Shaping a minibinder for bacterial dihydrofolate reductase

A phenylalanine, with prolines and valines nearby, marks a greasy patch on bacterial dihydrofolate reductase. Our 64-residue minibinder addresses that patch, and each mutant is compared with the reference, the best design so far. All structures and binding effects here are computed, not measured.

Target: MSVHLIWAQAHRRVIGAGGDIPWHVPGEQAIFKERTAGSTVVMGRATWDSLPRRPLPGRRNVVLTRDPGWTGDGAHVVHSPDLIGEVDFWVIGGAAVYQLFLPVAEHIVRTSIELDVEGDTFAPELGPDWKVTASTGWLTAPNGIRYVVEDLARV

Starting binder: SVSEMSREDLIDVAALMLMMRFIRRFKSSESSRAAIRERYRKMLEKMSRREQKRLLRKLLRSPQ

On the binder's first helix, F22 rests on target P81, F101 and V104, R25 hydrogen-bonds to the backbone of target D82, and F26 touches target M1. On its second, I36 meets target V104, while R39 and Y40 bond to the target backbone at P103 and L100, respectively. On its third, K58 lies against target R66.

Q: Is R21→E with R39→Q predicted to improve on the reference?

A: No, it is a step backward. Binder R21 grazes target S80, P81 and D82, so a glutamate there may be repelled by the aspartate. The mutant cannot be placed reliably, however, and either edit could be responsible.

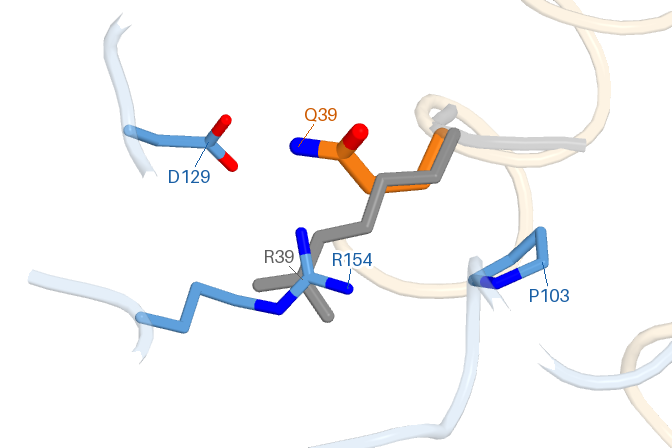
Binder R39→Q is overlaid on the reference pose, old side chain gray and new orange, with target P103, D129 and R154 in blue. These views use one predicted model apiece and draw its polar contacts as dashes; a bond that most other predictions lack is treated as absent in the text.

Q: Does R25→L with R39→K reduce predicted binding?

A: Yes, it reduces it. Both binder arginines donate hydrogen bonds to the target backbone, which a leucine side chain cannot do and lysine does with different geometry. That may matter, but the new contacts are uncertain.

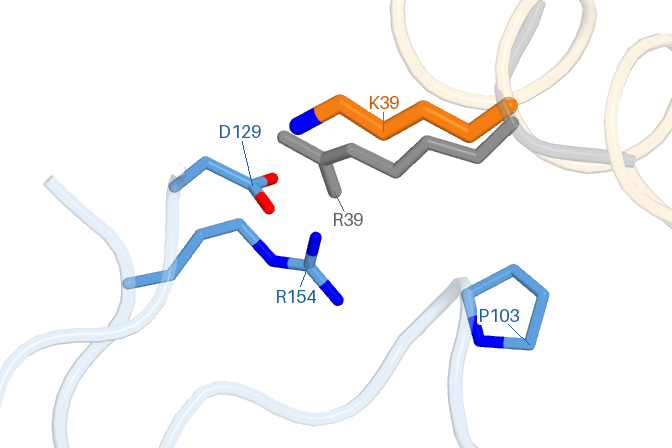
Binder R39→K is overlaid on the reference pose near target P103, D129 and R154.

Q: Does computed binding rise after R21→L and R54→D?

A: Yes, it rises, and both edits stay. Binder L21 settles against target P81, which the arginine only skims, plausibly because leucine suits the nonpolar ring. Binder position 54, on the third helix, has no lasting contact before or after, though its charge change could contribute.

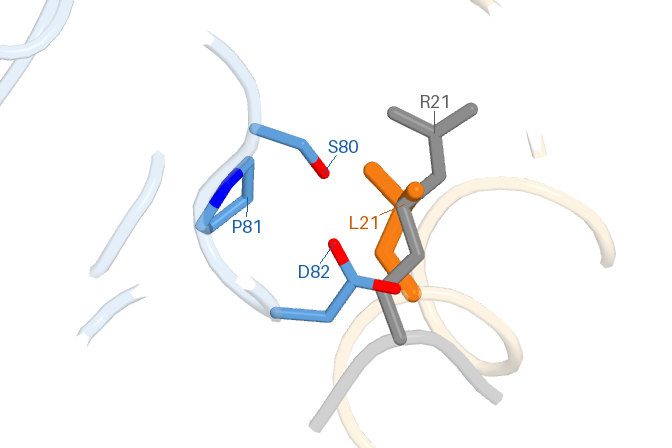
Binder R21→L appears beside target S80, P81 and D82.

Q: Can R25→L with R39→I out-bind the reference in the model?

A: No, it falls far short, with no dependable placement. Hydrocarbon side chains cannot reproduce the arginines' bonds to target D82 and P103, which may explain part of the drop.

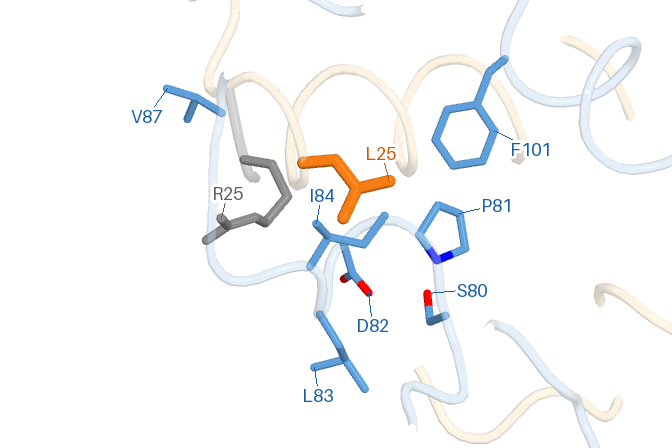
Binder R25→L is overlaid on the reference pose near target P81, D82, V87 and F101.

Q: With L18→M, F26→Y, R39→M and R61→I, is binding expected to be less or more avid?

A: Far less avid. In the reference, binder L18 brushes target L100, F26 meets target M1, R39 bonds to target P103, and R61 sits near the similarly charged target R66. The mutant's position is unclear, so the contacts cannot single out a cause.

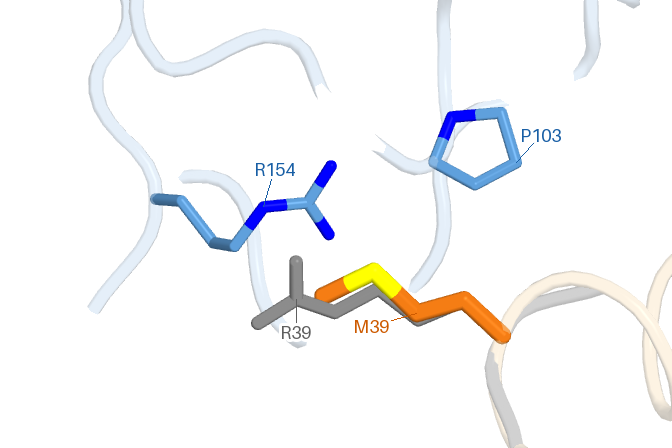
Binder R39→M is overlaid on the reference pose near target P103 and R154.

Q: Do F22→M and S31→Q make a stronger or weaker predicted binder?

A: Stronger, and both carry forward. Binder M22 keeps the ring's partners, target P81, F101 and V104, while binder L21 now reaches target D82. Flexible methionine may fit this patch more comfortably. Binder loop position 31 makes no steady contact either way, but its effect is not separated out.

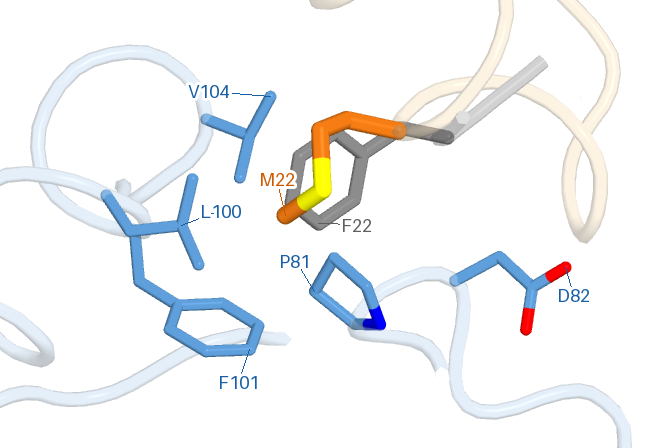
Binder F22→M is shown with target P81, F101 and V104.

Q: Is R25→L alone a predicted improvement?

A: No, it is a step backward. Binder R25 touches target M1 and F89 and bonds to the D82 backbone. Leucine instead nestles against target V87, F89 and F101, and other binder residues gain nonpolar contacts too. The extra packing apparently does not repay the loss of arginine's hydrogen bond and charge.

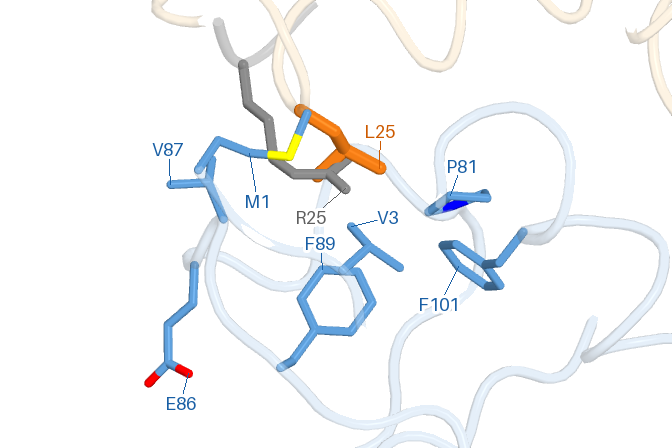
Binder R25→L is shown with target M1, V87, F89 and F101.

Q: Do M22→W, R25→Y, I36→V and K58→Q reduce modelled binding?

A: Yes, sharply, leaving no trustworthy arrangement. Tryptophan may crowd the space binder M22 fills between target P81, F101 and V104. The other edits alter the binder's partners for target D82, V104 and R66, so blame cannot be assigned.

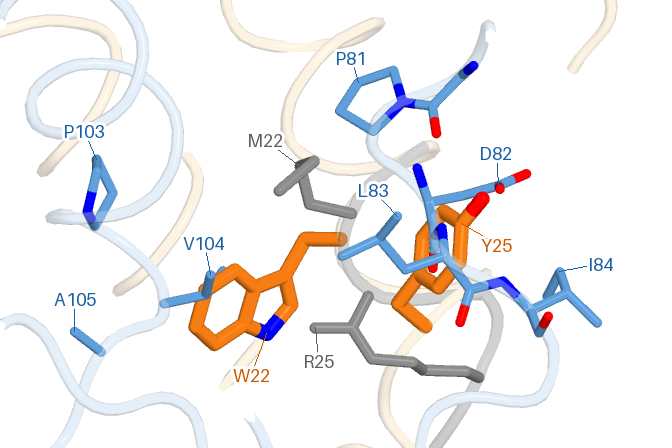
Binder R25→Y and M22→W are overlaid on the reference pose near target P81, D82 and V104.

Q: Does predicted binding rise after Y40→H and R61→L?

A: No, it falls steeply. Binder Y40 bonds to the backbone of target L100 and leans on P103, whereas binder R61 only grazes target R66. The shorter histidine may miss that bond, though the mutant's geometry is too uncertain to confirm this.

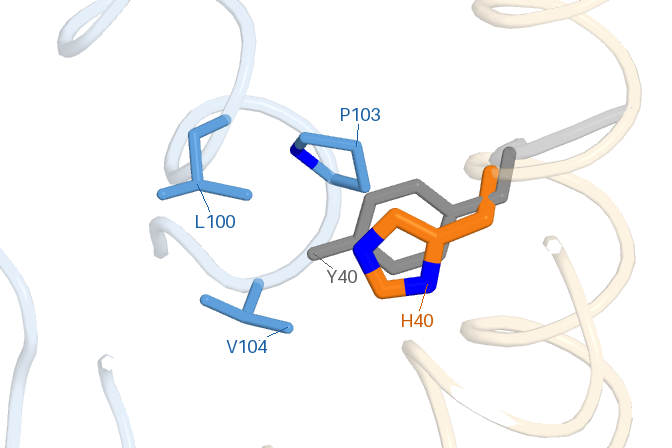
Binder Y40→H appears beside target L100, P103 and V104.

Q: Can F26→Y, S29→A, R39→Q and S62→A together out-bind the reference in the model?

A: Yes, they can, and all four stay. The binder shifts. Where its F26 touches target M1, Y26 lies among target V3, P81, D82, F89, F101 and V104 and hydrogen-bonds to the P81 backbone. Tyrosine seems suited to a greasy pocket with a polar anchor.

Binder Q39 still touches target P103, giving up arginine's bond but also its like-charge encounter with target R154. Binder Q31 now bonds to both R154 and the P103 backbone. Binder A29 just brushes target E106, and A62 loses serine's faint touch on target R66. Both F26→Y and R39→Q appear in earlier losing mutants, so context evidently matters.

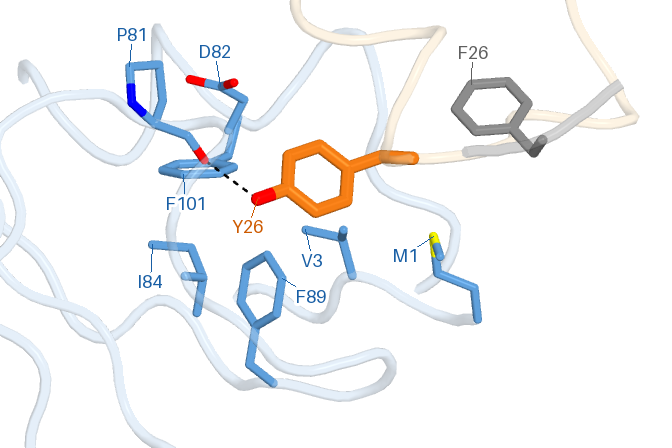
Binder F26→Y is shown, with the old binder overlaid on the new pose, near target M1, V3, P81, F89 and F101.

Q: With Y26→F and Q31→S, is binding expected to be less or more avid?

A: Far less avid. Binder F26 keeps most of the ring's packing but loses the bond to target P81, and S31 loses the bonds to target P103 and R154. Binder R25 gains bonds to the target backbone at I84 and G85 without rescuing the mutant. The lost bonds probably matter, in unknown shares.

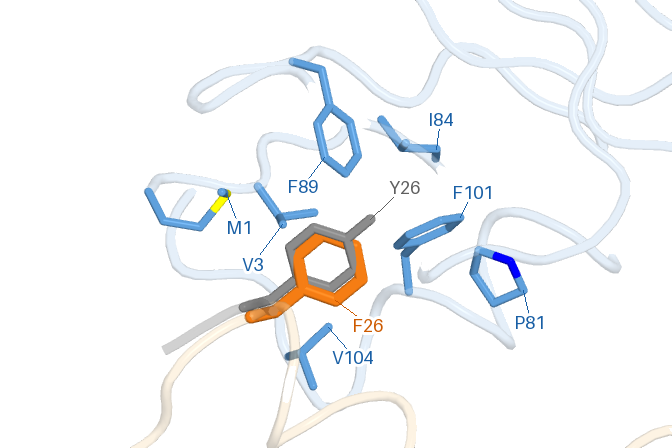
Binder Y26→F is shown with target V3, P81, F89, F101 and V104.

Q: Do M22→G and Y26→I make a stronger or weaker predicted binder?

A: Much weaker, with no clear docking position. Binder M22 and Y26 both cover target P81, F101 and V104. Glycine has no side chain and isoleucine no ring or hydroxyl, so the patch is probably left poorly filled.

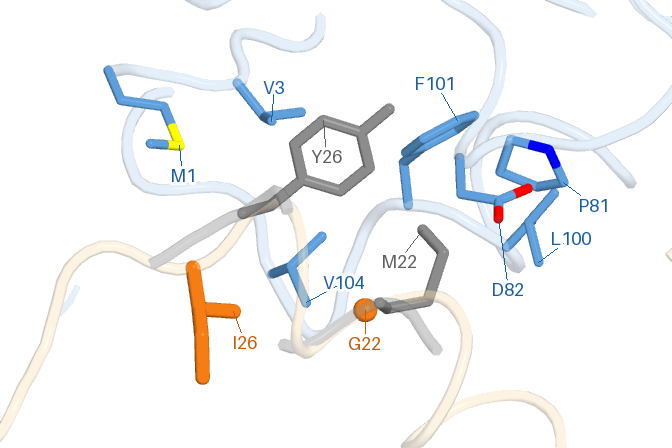
Binder Y26→I and M22→G appear with target P81, F101 and V104.

Q: Is L21→E with D54→L predicted to improve on the reference?

A: No, it is a long step backward. Binder position 21 trades packing on target P81 and D82 for a negative charge beside that aspartate. Binder D54 by now forms a salt bridge with target R66, which leucine loses, and the bridge from binder R24 to target D82 also goes. Charge matching seems to suffer at both sites.

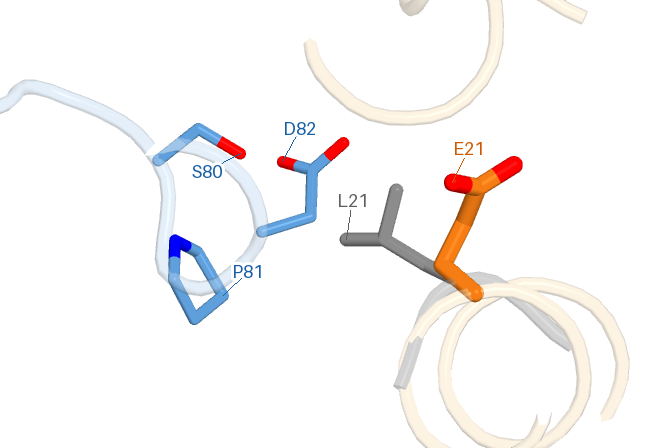
Binder L21→E appears beside target S80, P81 and D82.

Q: Does K27→G reduce computed binding?

A: No, it increases it, and G27 stays. This binder loop residue goes from skimming target M1 and E106 to skimming V104. Binder L21 loses touch with target P81, and R24 loses its bridge to target D82. The contacts do not explain the gain; perhaps glycine lets the loop turn more easily.

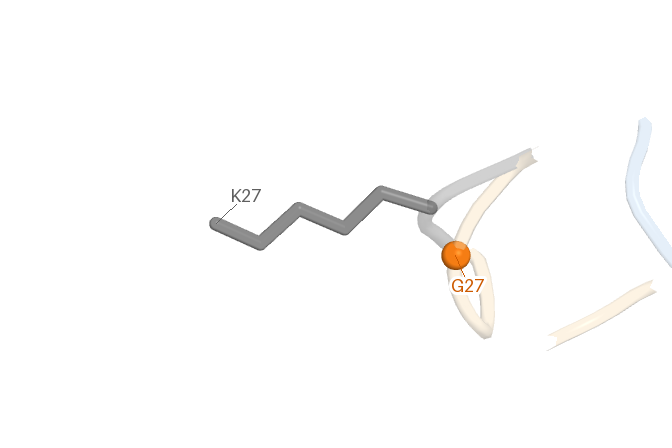
Binder K27→G is shown with no target residue close enough to draw.

Q: Does predicted binding rise after M43→V and M47→W?

A: No, it stays about flat, and the reference stands. Binder M43 touches target Q99 and L100, while the shorter valine reaches only Q99. Binder position 47 goes from grazing target R66 to resting on L100, which binder L18 leaves. These changes, with new polar contacts to target R66 and H79, may simply balance.

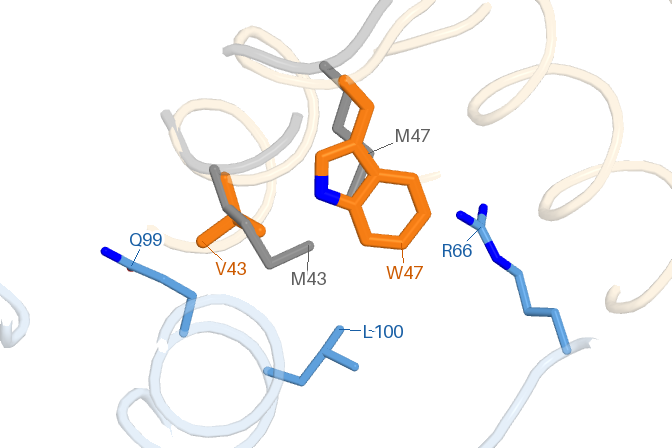
Binder M43→V and M47→W appear with target R66, Q99 and L100.

Q: Can M22→F, R25→Q, Y26→Q and L55→M together out-bind the reference in the model?

A: No, they fall far short, and the new contacts are unreliable. Glutamine can supply neither binder Y26's ring nor the salt bridge R25 now makes with target E86. Those are plausible costs, although binder M22 on the greasy patch and L55 near target R66 change too.

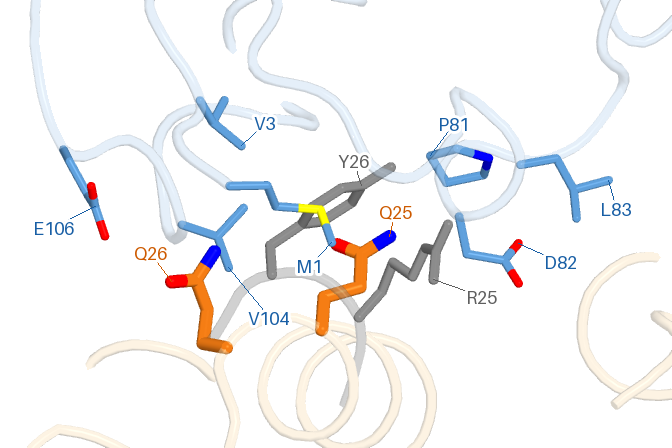
Binder Y26→Q and R25→Q are overlaid on the reference pose near target V3, P81, D82 and V104.

Q: With Y26→D and A29→G, is binding expected to be less or more avid?

A: Far less avid, with no settled placement. Binder A29 only skims the target around V104 and E106. The likelier cause is swapping binder Y26 for a short acid in a mostly nonpolar pocket beside target D82.

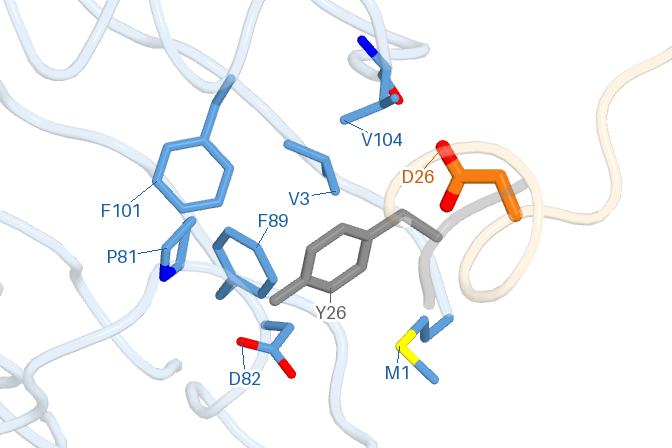
Binder Y26→D is overlaid on the reference pose near target P81, D82, F89 and F101.

Q: Do K58→D and P63→A make a stronger or weaker predicted binder?

A: Stronger, and both are kept. Binder K58 only brushes target R66 and H79, whereas D58 forms a salt bridge with R66, replacing a like charge with an opposite one. Binder position 63 has no steady contact either way, though removing proline might help the third helix.

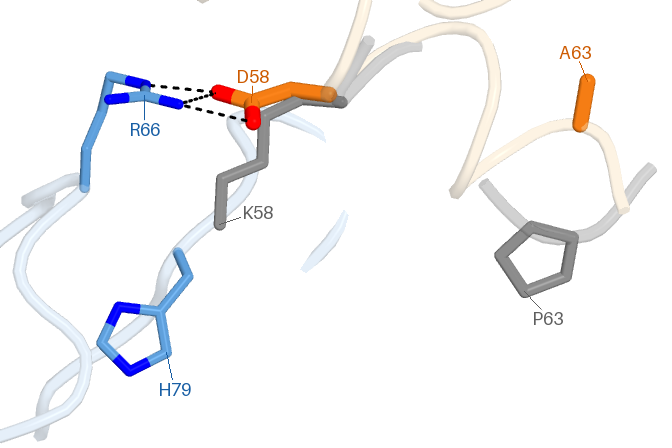
Binder K58→D and P63→A appear with target R66 and H79.

That mutant is the best design overall, predicted to bind far better than the start and with a confidently modelled interface.

Final binder: SVSEMSREDLIDVAALMLMMLMIRRYGSAEQSRAAIREQYRKMLEKMSRREQKDLLRDLLRAAQ

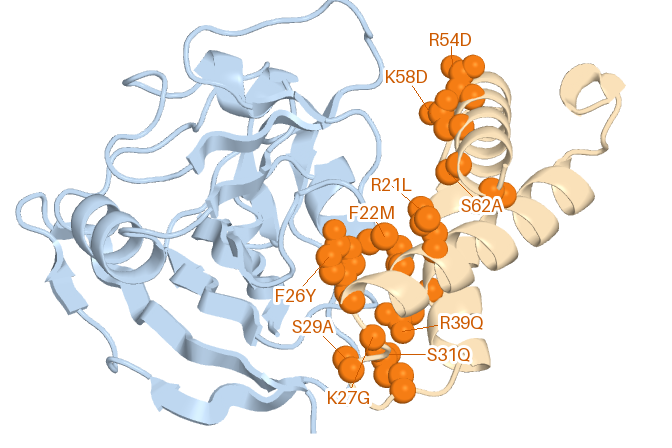
The final complex shows the target in pale blue and the binder in pale orange, with side chains that differ from the start as orange spheres.

What does this target want? The predictions favor covering its P81, F101 and V104 patch with a flexible nonpolar side chain at binder position 22 and a tyrosine at 26, which also bonds to the target's P81 backbone. Beside them, they favor binder L21 against target D82 and an arginine at 25 to bond with its backbone.

Around that core, they favor glycine at binder position 27 and hydrogen-bond donors that reach the target backbone: Q31 for target P103, along with R154, and Y40 for target L100. Binder L18, Q39 and M43 add packing along target Q99, L100 and P103, while aspartates at binder positions 54 and 58 pair with target R66.

The clearest thing to avoid is trading binder R25 for leucine's extra packing. With less certainty, because the edits come in groups, the predictions also disfavor an acid at binder position 21, glycine or tryptophan at 22, replacing either tyrosine, shortening Q31, or removing the negative charge that faces target R66.